# A nanobody against ribonuclease H, edit by edit

The starting design was a 118-residue nanobody modelled against ribonuclease H from Myxococcota. It lay across a strand of the target and the neighbouring helices, with CDR3 along the strand and CDR1 and CDR2 mainly on the helices. All structures and binding outcomes here are predictions, with no measurements behind them.

Target sequence: MDPIIAYTDGACSGNPGPAGVGVVLVCGDKRKEISAYIGEGTNNIAELMAVAHALEAIKDRAREVVIYTDSSYAIGVLSKGWKAKANVELIAKMRALAAGFSNLRFQWVRGHSGIVENERCDELAREAVKRRS

Starting nanobody: EVQLVESGGGLVQPGGSLRLSCTASGMTGPIDIMGWYRQAPGNQRELAATISFFGLKNYADSVKGRFTISRDKNTVYLQMNSLKPEDTAVYYCHLRLRGESGSNANYWGQGTQVTVSS

Here is the predicted structure of the unmutated complex.
């Protein structure tokens, strides 16, 4: 069975400011995109929410899932056990959501590295901020 | 076809309360986000409050502490307390479905007028 690969990126116009998320989900030959405005937020909130939208979109939670993000903050609090000093309630909800997946891992990717799916997530997130929906 | 039925708007004095509701039907997939956006004359439509599938709530700073969003199945509620004249706007129910992509995943109600005036 093909793994689900999710590329995620958050955008925020100011910090804090209007924030959006972009997600690209790939499974074999299938591809889906998400572009969603999340209202006022911080860069870190936008990155966390991008991962949340990716996880929510995945119905088959027993399948191998890999989440790509350029956020060391998101990796730290969701996969490396960093203590949550801010965004405590959001992180607790995301950890509970992640626990429902039987084969989930996170992979860091350098932002603006030329990876097509990552660049598309940036576009989707920025479009959401501009659209405000 | 997707339908959003809104109710609960009206005229209220400053400091008053209103409760909006919106029921979604005809969806082709599971709900991702429901919520409320608002638009005053001459302004852009802005997010007021949303609630995600797993219960994550998001509020505009201008309404935080005064508005409370909740959801029961396909119905979203917005309890608006301590209303101010600047809350005057048309409030639009918003629905986003999972499995759709880009801007095409967003659905909007017809809007309900909220007017806060002394």
């Amino acid at each position: 069975m093909d793994p689900i690969i999710a590329y995620t990126d958050g955008a925020c116009s100011g910090n804090p400011g209007p924030a959006g998320v972009g997600v690209v989900l790939v499974c074999g030959d299938k591809r889906k995109e998400i572009s969603a405005y999340i209202g006022e937020g911080t860069n870190n909130i936008a990155e966390l929410m991008a991962v949340a939208h990716a996880l929510e979109a995945i119905k088959d939670r027993a399948r191998e899932v890999v989440i790509y993000t350029d956020s060391s903050y998101a990796i730290g609090v969701l996969s490396k056990g960093w203590k949550a000093k801010a965004n405590v309630e959001l992180i607790a909800k995301m950890r509970a959501l992640a626990a429902g997946f039987s084969n989930l891992r996170f992979q860091w990717v350098r932002g603006h590295s030329g990876i097509v799916e990552n660049e598309r997530c940036d576009e989707l997130a920025r479009e959401a901020v501009k659209r405000r929906s | 076809e997707v339908q959003l039925v809104e109710s609960g708007g009206g005229l209220v004095q400053p400091g008053g309360s209103l409760r909006l509701s919106c029921t979604a039907s005809g969806m082709t997939g599971p709900i991702d986000i429901m919520g409320w956006y608002r638009q005053a004359p001459g302004n852009q439509r802005e997010l007021a409050a949303t609630i995600s599938f797993f219960g994550l709530k998001n509020y505009a700073d201008s309404v935080k502490g005064r508005f409370t969003i909740s959801r029961d199945k396909n119905t979203v509620y917005l309890q608006m307390n301590s209303l101010k004249p600047e809350d005057t706007a048309v409030y639009y129910c918003h629905l986003r479905l999972r499995g759709e992509s880009g801007s095409n995943a967003n659905y909007w109600g017809q809007g309900t007028q909220v007017t806060v005036s002394s």

Numbering runs sequentially along each chain and follows no antibody scheme. In CDR2, Phe54 rested on target Ala52, Glu56 and Leu97, and Leu56 on target Met49 and Leu90. Binder Asn58 and Arg96 hydrogen-bonded to the strand's backbone, while framework residues touched target Tyr37 and Ser133. Binder Asp32, Asp61 and Arg98 sat near like charges, target Glu56, Glu40 and Arg61 respectively. Each mutant was made from, and compared with, the best design up to that point, called the parent sequence.

## Between the strand and the helices

The first mutant combined P30K and D32L in CDR1 with R98L and N104S in CDR3, which left the nanobody a far stronger predicted binder. Lys30 formed a salt bridge with target Glu56, where proline had made no lasting contact. Leu32 replaced the acid near that glutamate and lay against target Ile34 and His53. Leu98 gave up arginine's hydrogen bond to the target Glu56 backbone, but removed the charge near target Arg61 and also reached Ile34. Ser104 bonded to the backbone of target Glu33 and Ser35, whereas asparagine had found no steady partner.

Less repulsion and better hydrophobic cover probably helped, though no single edit can take the credit. All four were carried forward.

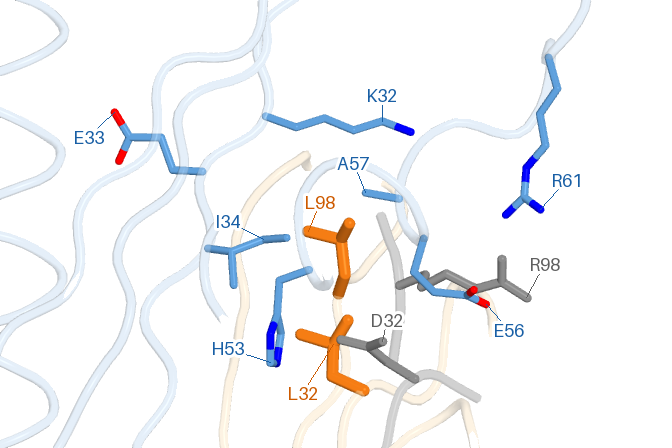
R98L and D32L near target Ile34, His53, Glu56 and Arg61, with old side chains in gray, new ones in orange and target residues in blue. Each close-up shows one of several predicted models, with close polar atoms joined by dashes; the discussion ignores those that don't recur across predictions.

For F54Y in CDR2, predicted affinity fell far below that of the parent sequence. Phe54 had by now settled among target Met49, Ala52, Leu90 and Lys93. Tyrosine kept the backbone hydrogen bond to Lys93 but lay against Ala52, Glu56 and Leu97, and binder Phe53 lost touch with target Ala52. The largely nonpolar site between the helices may have had no place for the added hydroxyl.

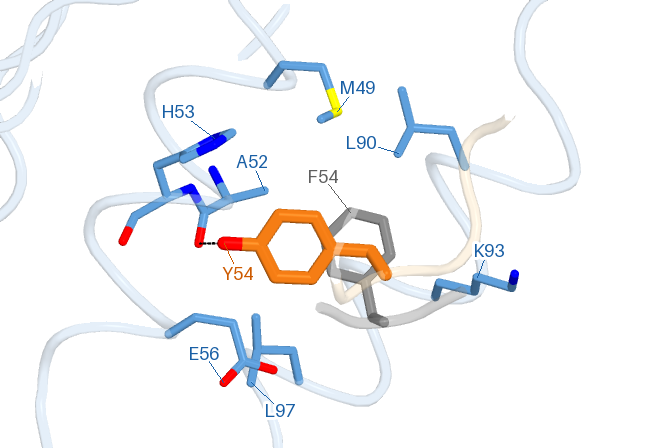
F54Y among target Met49, Ala52, Glu56, Leu90, Lys93 and Leu97.

By the model's reckoning, the CDR1 mutant L32E was a weaker binder than the parent sequence. Leucine had covered target Ile34 and His53, whereas glutamate only grazed them and Ala36. This suggests that the patch suited a hydrophobic side chain better than a carboxylate, which is costly to remove from water.

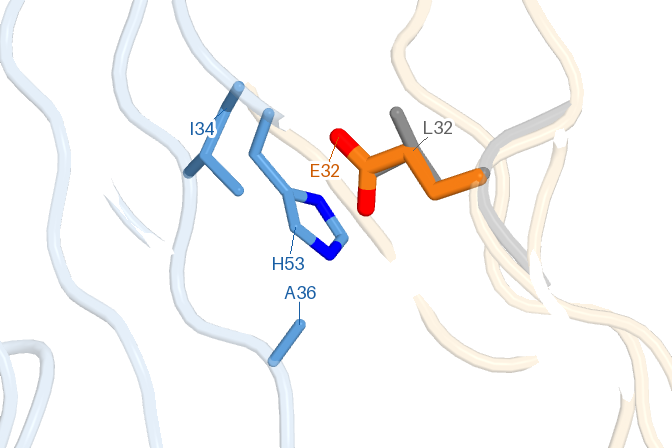
L32E beside target Ile34, Ala36 and His53.

Edited by L56K in CDR2, the nanobody was expected to bind far less strongly. Leu56 had leaned on target Met49, and with lysine there the binder could not be placed reliably. A charge next to the nonpolar methionine is a plausible cause, but there were no dependable new contacts to check this against.

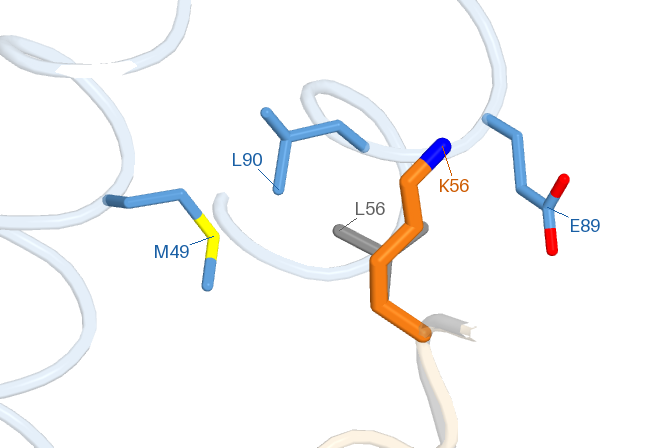
L56K laid onto the parent pose, near target Met49, Glu89 and Leu90.

## The strand edge and the helical face

S103D in CDR3 was about neutral for predicted binding. Serine had only brushed target Glu33. Aspartate pressed against it and hydrogen-bonded to its backbone, bringing two negative charges together. Binder Glu100 gained a salt bridge to target Lys59 and binder Ser104 met target Ile34, while binder Lys30 lost its bridge to target Glu56 and binder Gly102 its backbone bond to target Glu33. Gains and losses apparently cancelled, and the edit was not kept.

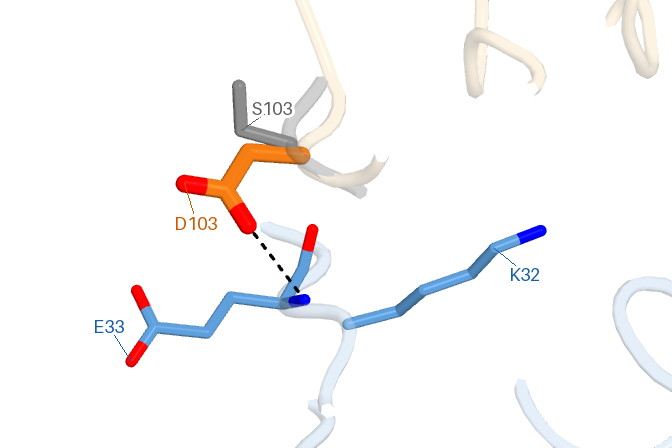
S103D beside target Lys32 and Glu33.

Together, K30F, F53L, L56P and L98K left the nanobody a far weaker binder in the prediction. In the parent sequence, Lys30 had paired with target Glu56, Phe53 had spread over target Ala52, His53 and Glu56, and Leu56 and Leu98 had covered target Met49 and Ile34. The mutant had no well-defined bound position. With all three CDRs altered at once, the loss cannot be pinned on one edit.

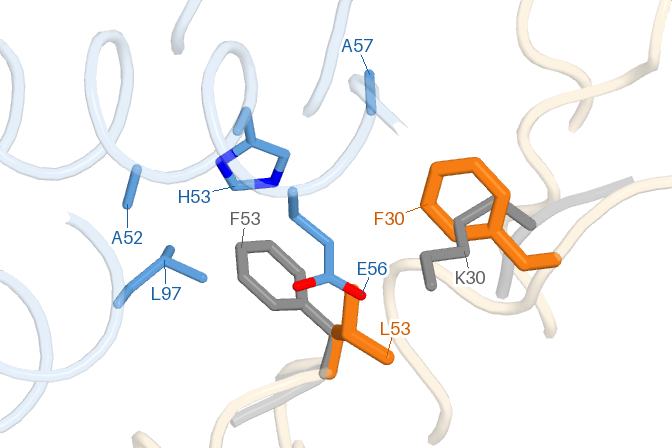
K30F and F53L laid onto the parent pose, near target Ala52, His53 and Glu56.

## CDR3 at the target's C-terminus and strand

With N106S in CDR3, computed affinity improved on the parent sequence. Asparagine had touched and hydrogen-bonded to the target's terminal Ser133, which serine scarcely reached. However, binder Arg96 now bonded to the Ser133 backbone, binder Leu98 met target Lys32, and binder Ser103 bonded to target Glu33. The smaller residue may have let the rest of the loop seat better, outweighing its own lost bonds. This mutant became the parent sequence.

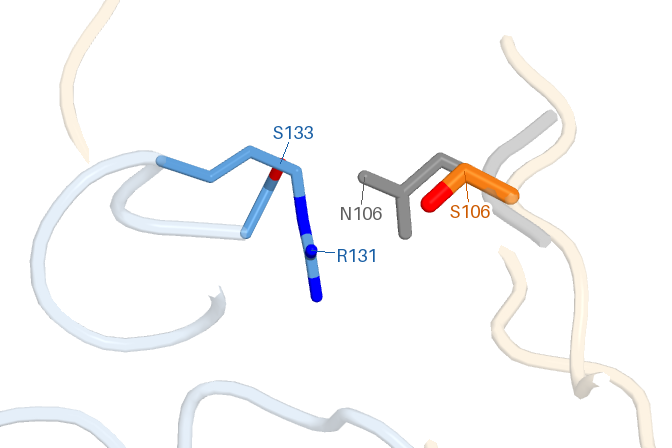
N106S beside target Arg131 and Ser133.

The model rated G102P, also in CDR3, a far weaker binder than the parent sequence. Glycine had shared a backbone hydrogen bond with target Glu33. Proline, which has no amide hydrogen, simply rested against Glu33 and Ser35. CDR2 picked up some contacts, but binder Leu32, Tyr37 and Phe53 lost theirs with target His53, Arg132 and Ala52 respectively. Disturbed pairing with the strand probably unsettled this pose more widely.

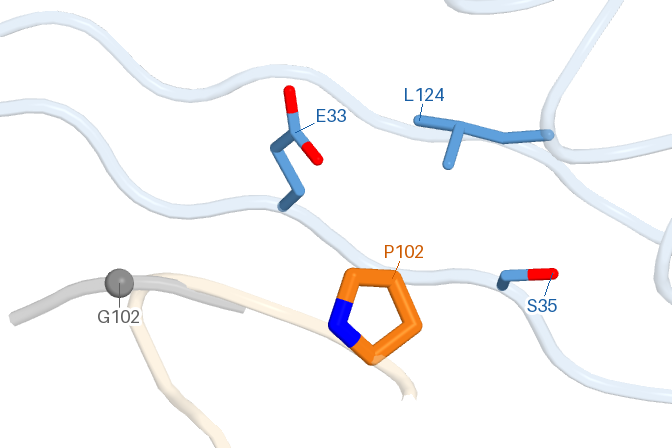
G102P near target Glu33, Ser35 and Leu124, with the parent binder laid onto the new pose.

## Across the three CDRs

Given K30P, F53L, L98R and G102R, the nanobody was predicted to bind much less strongly. No trustworthy pose emerged. The edits replaced Lys30 and Phe53 on the helix around target Glu56, Leu98 on target Lys32, Ile34 and Ala57, and the glycine paired with target Glu33. Two new arginines near target Arg31 and Lys32 could have been repelled, but their effect was not isolated.

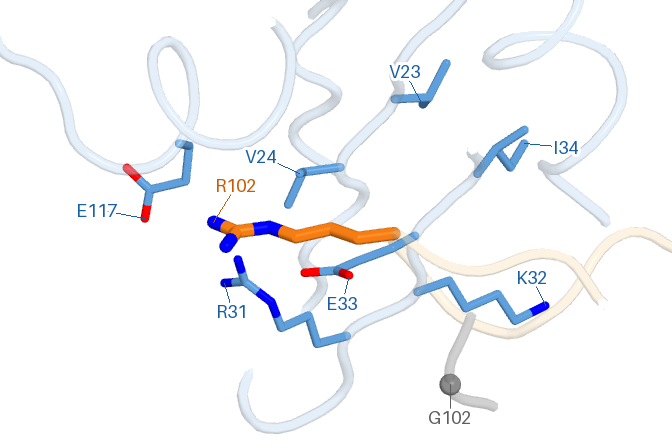
G102R laid onto the parent pose, near target Arg31, Lys32, Glu33 and Ile34.

The combination of K30P, N58G, S101T and G102P was strongly unfavorable for modelled binding. Lys30 had lain on target Glu56, Asn58 had bonded to the backbone of target Ile38 and Glu40, and Gly102 to that of target Glu33, while Ser101 had hardly touched the target. The mutant could not be positioned with confidence, perhaps because it had lost its hold near both ends of the strand.

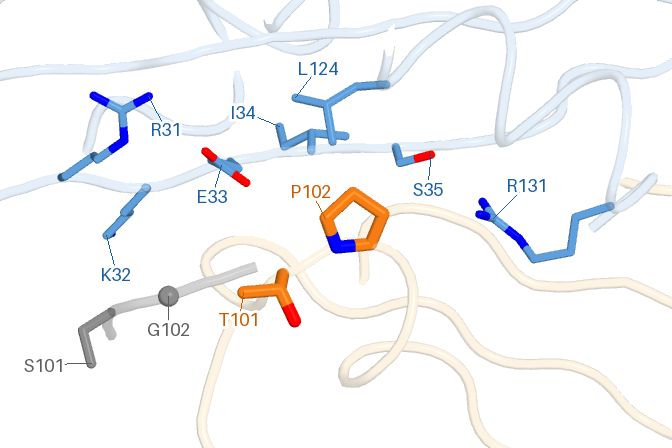
G102P and S101T laid onto the parent pose, along target Arg31 to Ser35.

L56S in CDR2 left the nanobody a weaker predicted binder. Serine gave up leucine's contact with target Met49 and only skimmed Lys93, and binder Ser103 lost its hydrogen bond to target Glu33. Taken with the lysine mutant, this points to a need for nonpolar bulk at binder position 56.

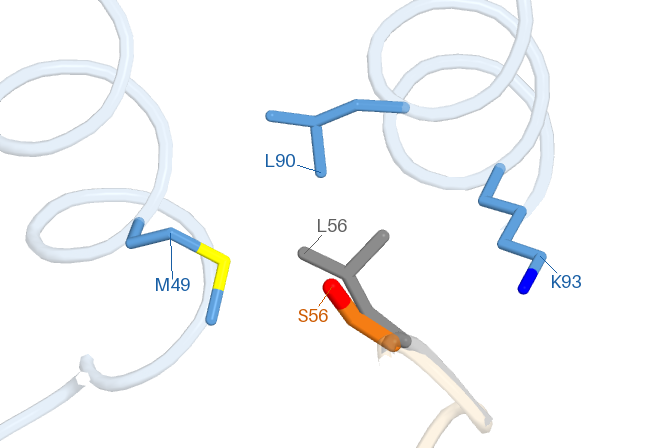
L56S near target Met49, Leu90 and Lys93.

For L32D, I33F, S52T and S101T together, expected affinity declined steeply from the parent sequence. Of the four original residues, only Leu32 had been firmly engaged, on target Ile34 and His53. Ile33 had lightly touched the target's strand and His53, Ser52 its Met49, and Ser101 its Arg31 and Lys32. The mutant gave no reliable pose. The acid at position 32 is a suspect, given L32E, though crowding by Phe33 could also have contributed.

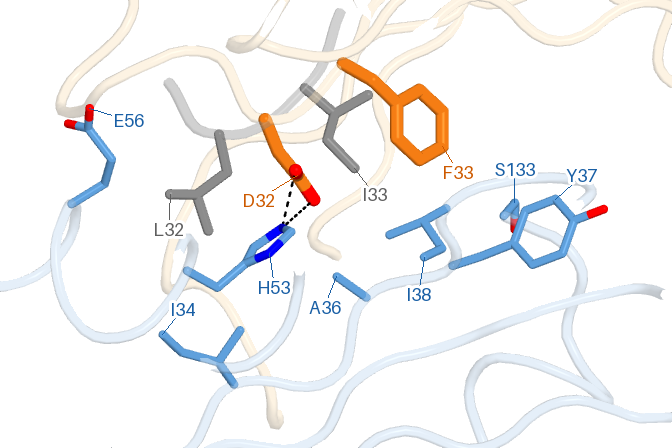
L32D and I33F near target Ile34, Ala36, Tyr37, Ile38 and His53.

## The C-terminal contact and the CDR2 patch

As the model saw it, S106H in CDR3 made a far weaker binder than the parent sequence. Where serine had hardly reached target Ser133, histidine lay against it and Arg131, and hydrogen-bonded to the arginine. Binder Glu100 and Ser103 also gained contacts. Yet binder Arg96 and Gly102 lost their bonds to the backbone of target Ser133 and Glu33, and binder Leu98 left target Lys32. As with asparagine, a larger residue here seems to have made its contacts at the loop's expense.

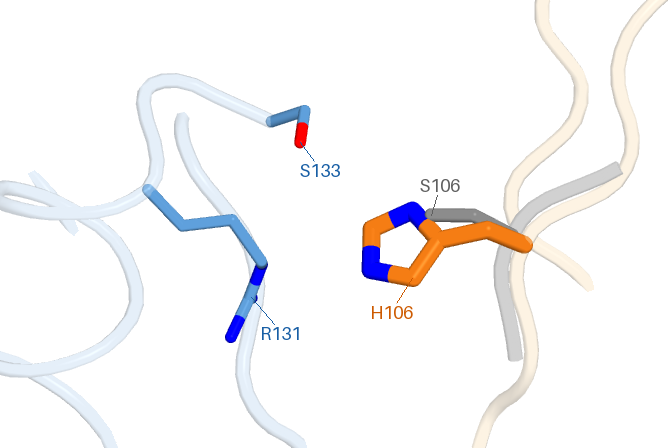
S106H beside target Arg131 and Ser133.

With F53S, F54S, G102P and S106N, the nanobody was expected to bind about as strongly as before. The two phenylalanines had covered much of the helical face. In their place, Ser53 just brushed target Glu56 and Ser54 hydrogen-bonded to it. Pro102 traded glycine's backbone bond for contact with target Glu33, Ser35 and Leu124, and Asn106 stayed at the fringe of target Ser133.

The pose also shifted, bringing binder Ile33, Ser52 and Leu56 onto target His53, Glu56 and Leu90 as binder Lys30, Leu32 and Tyr37 lost contacts. That different seating may explain why G102P, very damaging alone, was tolerated here. The parent sequence was retained.

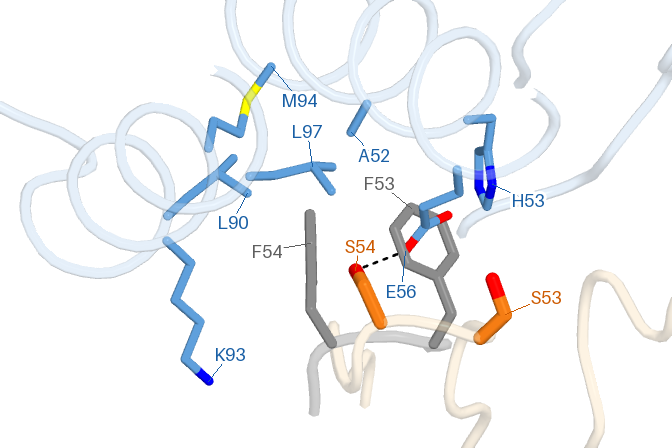
F54S and F53S near target Ala52, His53, Glu56, Leu90 and Lys93.

S52F in CDR2 was favorable for predicted binding. Serine had made only glancing contact with target Met49, whereas the phenyl ring lay against Ile38, Met49 and His53, spanning strand and helix. Binder Leu56 extended its contacts to target Glu89 and Leu90, although binder Asn58 no longer touched target Gly39. The ring probably filled a largely hydrophobic space that serine had left open. The edit was carried forward.

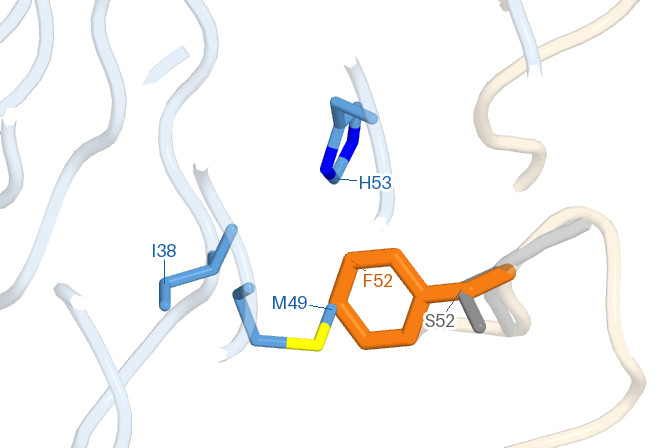
S52F among target Ile38, Met49 and His53.

## The charged rim and the paired helices

K30T in CDR1 left the nanobody an about equally good binder by prediction. Lysine had formed a salt bridge with target Glu56 while sitting close to the positive Arg61. Threonine instead touched target Lys59, which lost its bridge to binder Glu100. These charge pairs seem to have been worth little overall, and Lys30 stayed in the parent sequence.

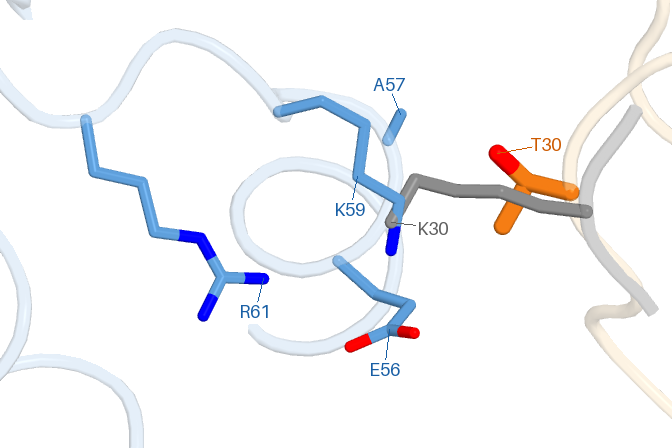
K30T near target Glu56, Ala57, Lys59 and Arg61.

For S101T in CDR3, computed affinity showed no real departure from the parent sequence. Both side chains merely grazed target Arg31 and Lys32, so the extra methyl group presumably had little to gain or disturb. Serine was retained.

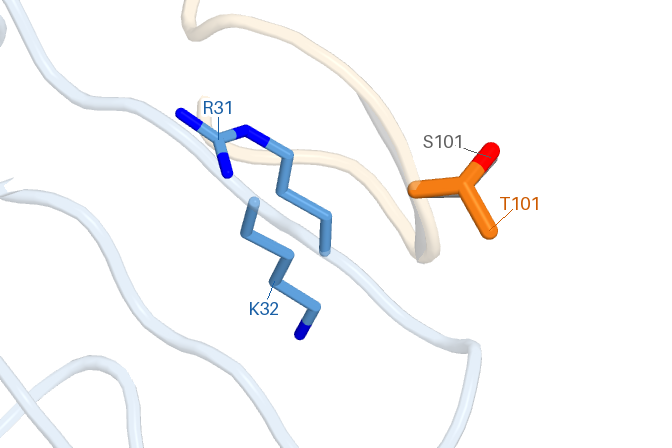
S101T beside target Arg31 and Lys32.

By the model's estimate, the CDR2 mutant F54P was a weaker binder than the parent sequence. Phenylalanine had nestled among target Met49, Ala52, Leu90 and Lys93, with a backbone hydrogen bond to the lysine. Proline held no lasting contact. Other residues found new partners, but binder Leu32, Tyr37 and Phe52 lost their hold on target His53, Arg132 and Ile38. Both the missing ring and the constrained backbone could have been responsible.

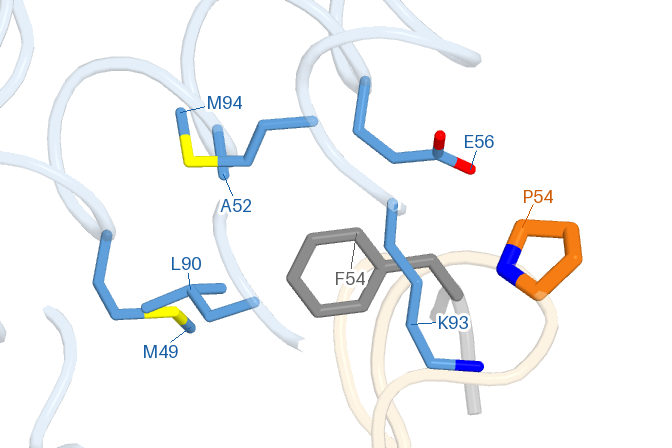
F54P among target Met49, Ala52, Leu90 and Lys93.

## The whole interface

The best design was the S52F mutant, which carried P30K, D32L, S52F, R98L, N104S and N106S relative to the start. It was predicted to bind far more strongly than the starting nanobody, and its interface was modelled with confidence.

Final nanobody: EVQLVESGGGLVQPGGSLRLSCTASGMTGKILIMGWYRQAPGNQRELAATIFFFGLKNYADSVKGRFTISRDKNTVYLQMNSLKPEDTAVYYCHLRLLGESGSSASYWGQGTQVTVSS

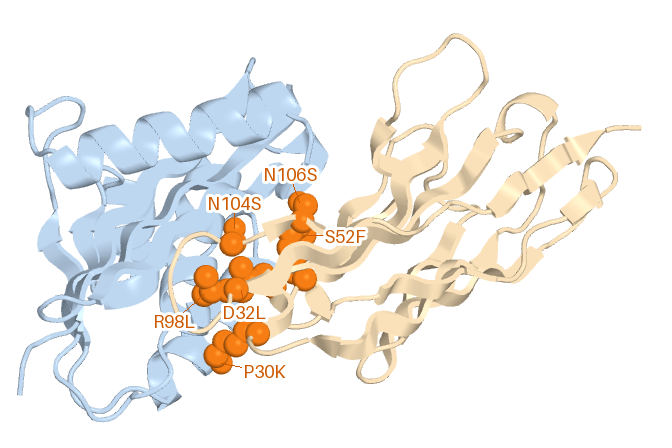
The final complex, with the target in pale blue, the binder in pale orange and side chains that differ from the start as orange spheres.

Against this target, the predictions favor hydrophobic cover over the helices and their junction with the strand. In CDR2, that means phenylalanine at 52 against target Ile38, Met49 and His53, phenylalanine at 54 between the helices, and leucine at 56 on target Met49. In CDR1, it means leucine at 32 on target Ile34 and His53. Binder Phe53 and Leu98 extend this surface, although neither was tested alone.

Along the strand, the favored design makes hydrogen bonds to the target's backbone through binder Asn58, Arg96, Gly102 and Ser104, with a small serine at 106 that appears to let CDR3 settle. Binder positions 30, 101 and 103 tolerated the single polar edits tried.

For this pose, the predictions argue against an acid at binder position 32, tyrosine or proline at 54, a charged or small polar residue at 56, proline at 102 and a bulkier side chain at 106. They favor a new contact when it leaves the surrounding hydrophobic packing and backbone pairing largely intact.